# Mutating a nanobody against a DUF5640 domain-containing protein

The target is a DUF5640 domain-containing protein from Neptunitalea chrysea.

Target sequence: MKKSIKYFCLIVMILIFRQGFSQQTTLQSFKAEIVGVWQSDEDAKYIIEFTDNGNRIDKYLGYSDTEYTYELTTGCDFEVVDGEDVKDIFLKTYENGSDSTCDIINNISTNNTLTTLSITGSNGKLYLFTKQ

Starting nanobody, numbered sequentially along the chain: QVQLQESGGGLVQAGGSLRLSCAASGSIFSFHANGWYRQAPGKQRELLASISRSGDTDYADSVKDRFTISRDNAKNTVYLQINSLKPEDTAVYYCNSLKFENRLAPEEYWGQGTQVTVSS

Every structure and change in binding described here is predicted, not measured.

## Ala105Ser

In what direction, if any, would Ala105Ser move binding?

Prediction: Neither up nor down. In the binder's CDR3, serine rests against target Tyr127 just as alanine does, and its hydroxyl finds no hydrogen-bond partner. The starting design remains the reference.

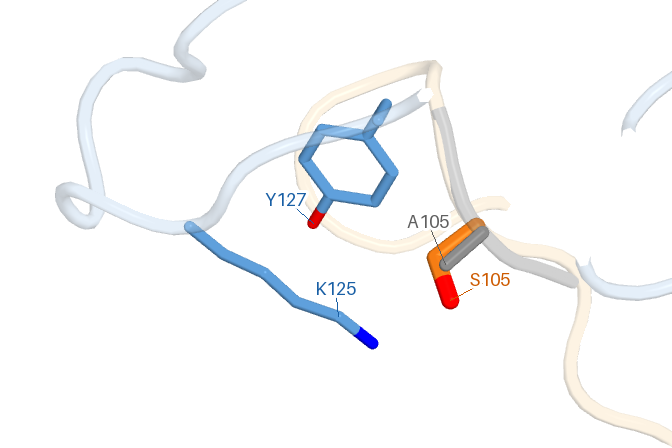
Ala105Ser beside target Lys125 and Tyr127, with the old side chain gray, the new one orange and target residues blue. Only one of the repeated predictions is pictured each time, with dashes for its possible hydrogen bonds; only those that persist from model to model count as bonds in the text.

## Asp58Asn + Asn102Arg

Is this pair expected to enhance or reduce affinity?

Prediction: Enhance it. In CDR2, Asn58 turns a glancing contact with target Ser64 into a hydrogen bond. In CDR3, Arg102 gives up asparagine's hydrogen bonds to target Ser122 and Asn123, instead packing against Tyr68 and Ser100 and forming a salt bridge with Glu95. Both mutations make the binder more positive, which may suit this acidic surface, though neither is tested alone. This variant becomes the reference.

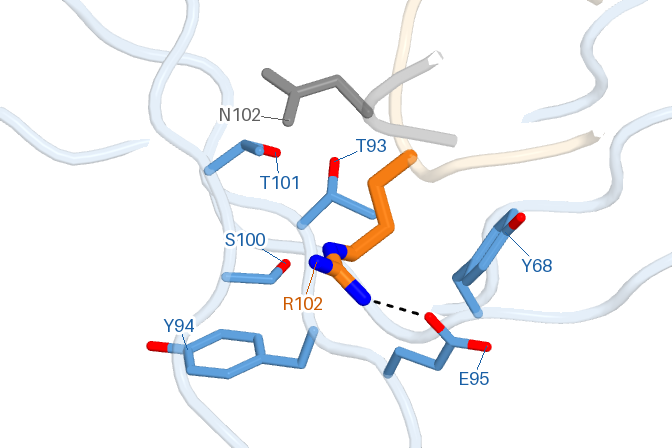
Asn102Arg near target Tyr68, Glu95 and Ser100, with the old binder laid onto the new pose.

## His32Asn + Ala105Ser + Pro106Ala + Glu108Leu

Which binds more strongly, this variant or the reference?

Prediction: The variant appears stronger. In CDR1, Asn32 hydrogen-bonds to target Tyr68, where histidine had no stable contact. In CDR3, Ala106 keeps proline's packing against target Tyr46 and Tyr60, while Ser105 only grazes the target. Leu108 replaces a hydrogen bond to target Tyr60 with packing, plausibly a good use of that aromatic ring. The credit cannot be divided, and all four enter the reference.

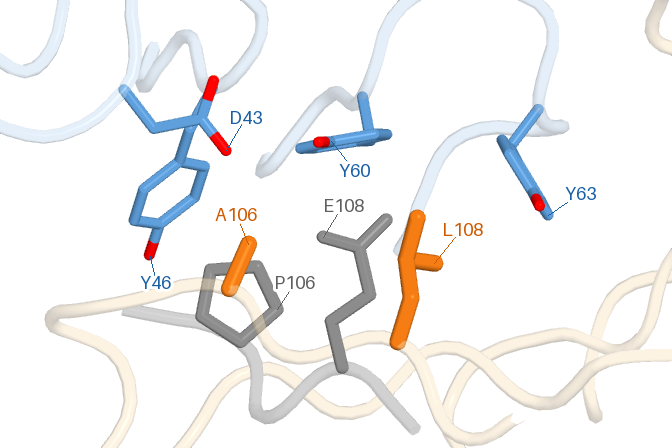
Pro106Ala and Glu108Leu near target Tyr46, Tyr60 and Tyr63.

## Ser52Asn

Is Ser52Asn an improvement for binding?

Prediction: Yes, an improvement. The CDR2 serine hardly reaches target Ser64. Asparagine packs against it and hydrogen-bonds to the backbone of target Asp65, so the longer polar side chain probably bridges a gap. Asn52 joins the reference.

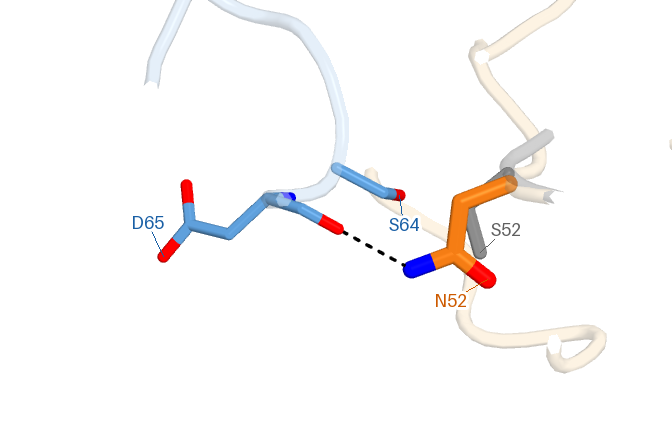
Ser52Asn beside target Ser64 and Asp65.

## Leu98Ile

Does Leu98Ile leave affinity intact?

Prediction: No, affinity drops. Both isomers pack against target Tyr60 and Tyr63, so the contacts do not explain the loss. Isoleucine's branch next to the backbone may fit this CDR3 position less well. Leu98 stays.

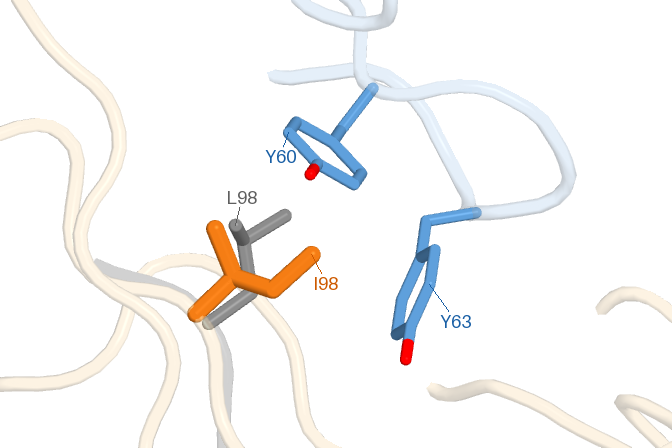
Leu98Ile beside target Tyr60 and Tyr63.

## Ser50Val + Leu98Trp + Arg103Tyr + Ser105Asp

Which way, if at all, would these four move binding?

Prediction: Sharply downward. The variant has no reliable docked structure, so only the old contacts can guide us. In CDR2, valine cannot reproduce Ser50's hydrogen bond to the target's Ser64 backbone. In CDR3, Tyr103 lacks the charge for arginine's salt bridge with target Glu95, Trp98 may crowd the target's tyrosines, and Asp105 may repel target Glu42. None is kept.

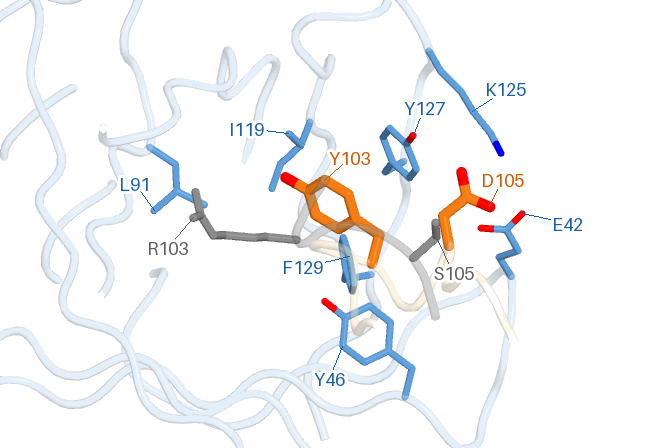
Arg103Tyr and Ser105Asp near target Glu42, Tyr46 and Tyr127, with the variant laid onto the earlier design's pose.

## Thr57Val

Is Thr57Val expected to be affinity-enhancing or affinity-reducing?

Prediction: Neither. Threonine and valine have similar shapes, and each only brushes target Ser64, so this CDR2 hydroxyl seems to contribute little. The reference keeps Thr57.

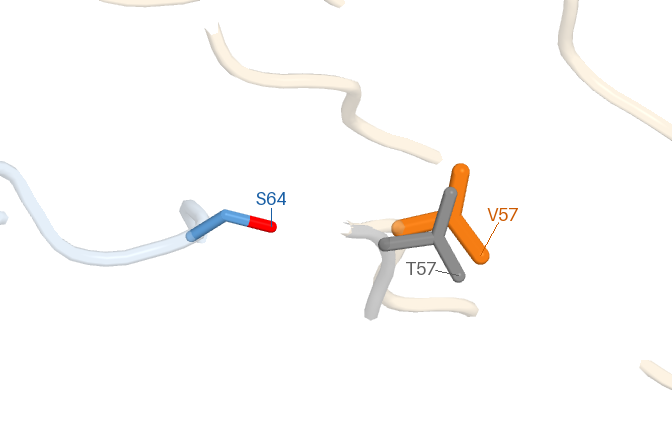
Thr57Val beside target Ser64.

## Asn58Tyr + Leu108Tyr

Rank this variant against the reference: which binds more strongly?

Prediction: The reference, by a wide margin. There, binder Asn58 hydrogen-bonds to the backbone of target Tyr63, and Leu108 lies against target Tyr60. Either new ring might be too bulky, but the variant cannot be placed with confidence, leaving the cause open. Both mutations are dropped.

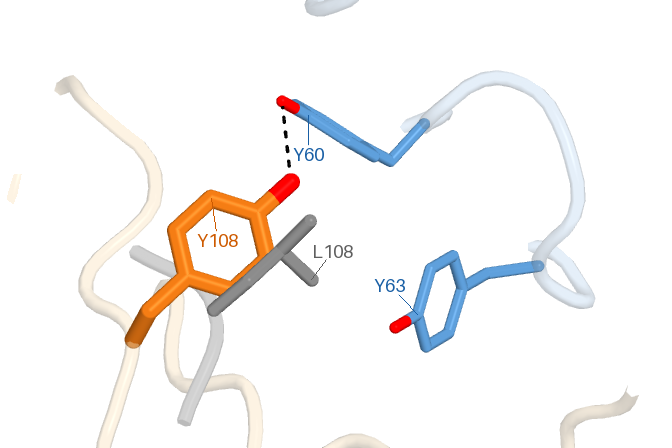
Leu108Tyr near target Tyr60 and Tyr63.

## Arg102Pro + Ala106His

Does this pair improve on the reference?

Prediction: No, it is a large step backward. Arg102, which in the current reference sits at target Ser122 and Asn123, gives way to a proline contacting target Arg56, Thr93 and Thr101. His106 retains alanine's tyrosine contacts and adds a hydrogen bond to target Asp43. However, binder Asn32 and Ser50 lose hydrogen bonds, and Arg53 loses its salt bridge to target Glu95. A reshaped CDR3 may be pulling the other loops out of position. Neither mutation is kept.

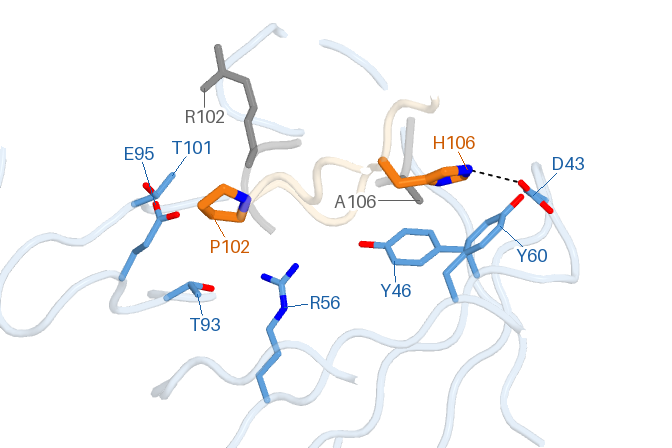
Arg102Pro and Ala106His near target Asp43, Arg56 and Thr101, with the old binder laid onto the new pose.

## Phe100Leu + Leu104Val

Does affinity survive this pair intact?

Prediction: No, it falls steeply. In CDR3, Phe100 spans target Tyr46, Asp58, Lys59, Tyr60 and Thr66, whereas leucine reaches only the first two. Val104 keeps target Ile119, Tyr127 and Phe129 but loses Asp103. Binder Arg103 also loses its backbone hydrogen bond to target Tyr46. The smaller side chains probably leave both sites underfilled, and the reference stands.

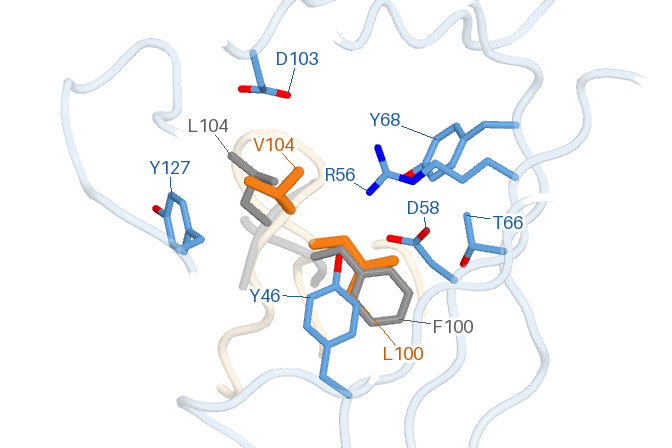
Phe100Leu and Leu104Val near target Tyr46, Asp58, Asp103 and Tyr127.

## Leu104Ile + Ser105Arg

In what direction, if any, would these two move binding?

Prediction: Downward. Arg105 turns light contact into packing on target Tyr127 and a salt bridge with Glu42. Yet Ile104, like valine, loses target Asp103, and binder Arg103 trades its hydrogen bond to target Thr101 for one to the Thr93 backbone. Leucine's shape may matter more than an added ion pair, though the effects are not separated. The reference is unchanged.

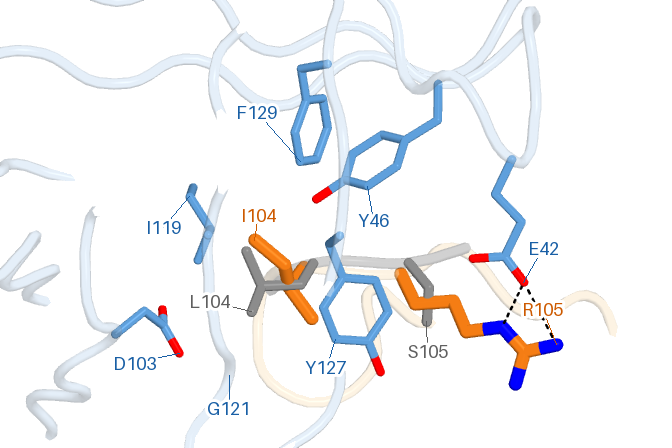
Leu104Ile and Ser105Arg near target Glu42, Asp103 and Tyr127.

## Ala33Leu + Gly35Asn

Should we expect this CDR1 pair to enhance or reduce affinity?

Prediction: Reduce it greatly. Both original residues merely skim target Tyr63. Asn35 still does, while Leu33 packs against target Tyr63 and Ser64. Meanwhile, binder Ser50 and framework Leu47 lose their packing on that same target loop, suggesting that the extra bulk pushes it away. The small residues stay.

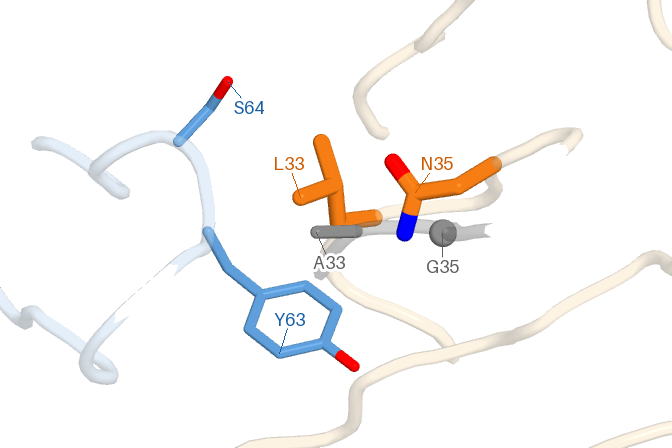
Ala33Leu and Gly35Asn beside target Tyr63 and Ser64.

## Ser50Arg + Phe100Tyr + Arg103Pro + Ala106Val

Which is the stronger binder, this variant or the reference?

Prediction: The reference, by far, and the variant's placement is uncertain. Pro103 has neither arginine's charge nor a backbone NH to donate a hydrogen bond. Arg50 puts a long side chain where serine nestles against target Tyr63, while Tyr100 and Val106 enlarge residues that touch target Tyr46 and Tyr60. No single culprit can be named, and all four are discarded.

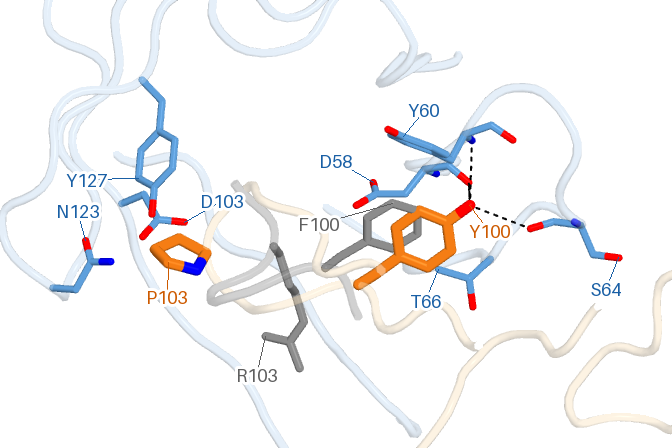
Arg103Pro and Phe100Tyr near target Asp58, Tyr60, Asp103 and Tyr127.

## Phe100Tyr

Is Phe100Tyr on its own an improvement?

Prediction: No, it is on par. Tyrosine preserves most of phenylalanine's packing, losing target Lys59 but gaining a hydrogen bond to the Tyr60 backbone. Either ring seems to serve, so this mutation alone is unlikely to explain the previous loss. Phe100 stays.

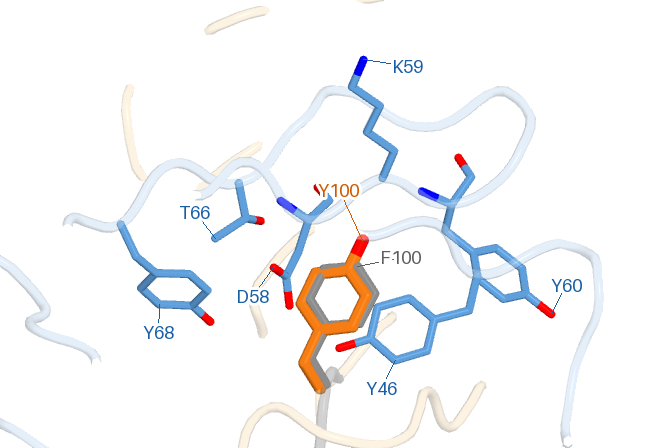
Phe100Tyr among target Tyr46, Asp58, Lys59, Tyr60 and Thr66.

## Asn96His + Phe100Leu + Leu104Ile + Ala106Asn

Do these CDR3 mutations leave affinity intact?

Prediction: No, it drops sharply, and no dependable complex emerges. His96 may disturb asparagine's hydrogen bond to target Tyr63, and Asn106 brings an amide to where alanine packs on target Tyr46 and Tyr60. Leu100 and Ile104 each appeared in earlier variants predicted to be weaker, but neither is tested alone. The reference holds.

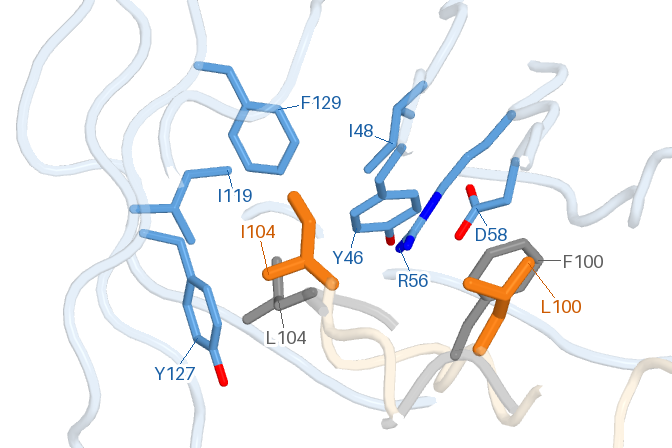
Phe100Leu and Leu104Ile near target Tyr46, Asp58, Tyr127 and Phe129.

## Arg53Lys + Asp56Asn + Arg103Gly + Ser105Ala

Where, if anywhere, would this combination move binding?

Prediction: Far downward. In CDR2, Lys53 preserves the salt bridge to target Glu95, while Asn56 loses a backbone hydrogen bond to target Ser64. Ala105, like serine, makes little contact. Gly103 forfeits arginine's packing, its salt bridge to target Glu95 and its hydrogen bonds to Tyr46, Arg56 and Thr101, making only a backbone bond to Tyr127. That is the likeliest cause, even though binder Arg102 moves over to target Glu95. None is adopted.

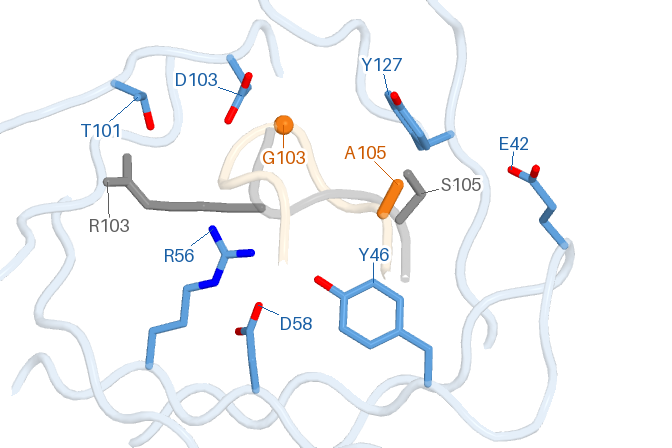
Arg103Gly and Ser105Ala near target Tyr46, Arg56, Thr101 and Tyr127.

## What the target wants from a binder

The best design carries His32Asn + Ser52Asn + Asp58Asn + Asn102Arg + Ala105Ser + Pro106Ala + Glu108Leu. Its interface is modelled with confidence, and it is predicted to bind far better than the starting nanobody.

Final sequence: QVQLQESGGGLVQAGGSLRLSCAASGSIFSFNANGWYRQAPGKQRELLASINRSGDTNYADSVKDRFTISRDNAKNTVYLQINSLKPEDTAVYYCNSLKFERRLSAELYWGQGTQVTVSS

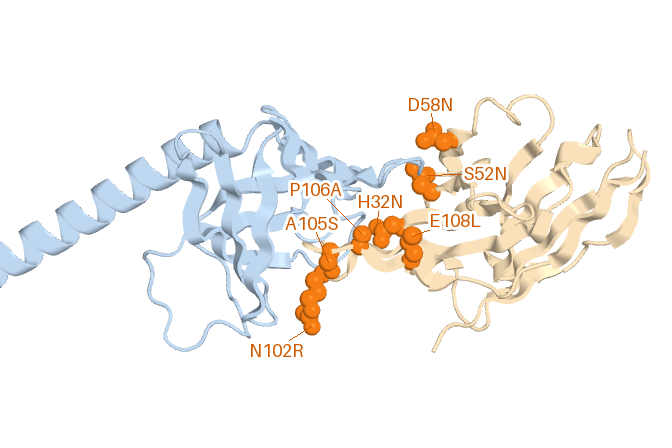
The final complex, with the target pale blue, the binder pale orange and side chains that differ from the start as orange spheres.

The predictions favor a CDR3 that covers the target's aromatic residues with well-fitted side chains. Binder position 100 suits phenylalanine or tyrosine, and position 104 appears to suit leucine, against target Ile119, Tyr127 and Phe129. Binder Leu98, Ala106 and Leu108 surround target Tyr60. Positive charge is favored near target Glu95, supplied by binder Arg53 and Arg103. Every variant replacing Arg103 is predicted to be far weaker, although each carries other mutations too.

Along the target loop from Gly62 to Asp65, the predictions favor compact polar partners: binder Ser50, Asn52, Asn58 and Asn96, supported by framework Tyr37 and Leu47. Binder Asn32 adds a hydrogen bond to target Tyr68.

The predictions argue against isoleucine at binder position 98. Less directly, from combined mutations, they discourage bulk at positions 33, 35, 50 and 58, smaller side chains at 100 and 104, and proline at 102 or 103. A new contact seems worthwhile only when the surrounding ones survive it.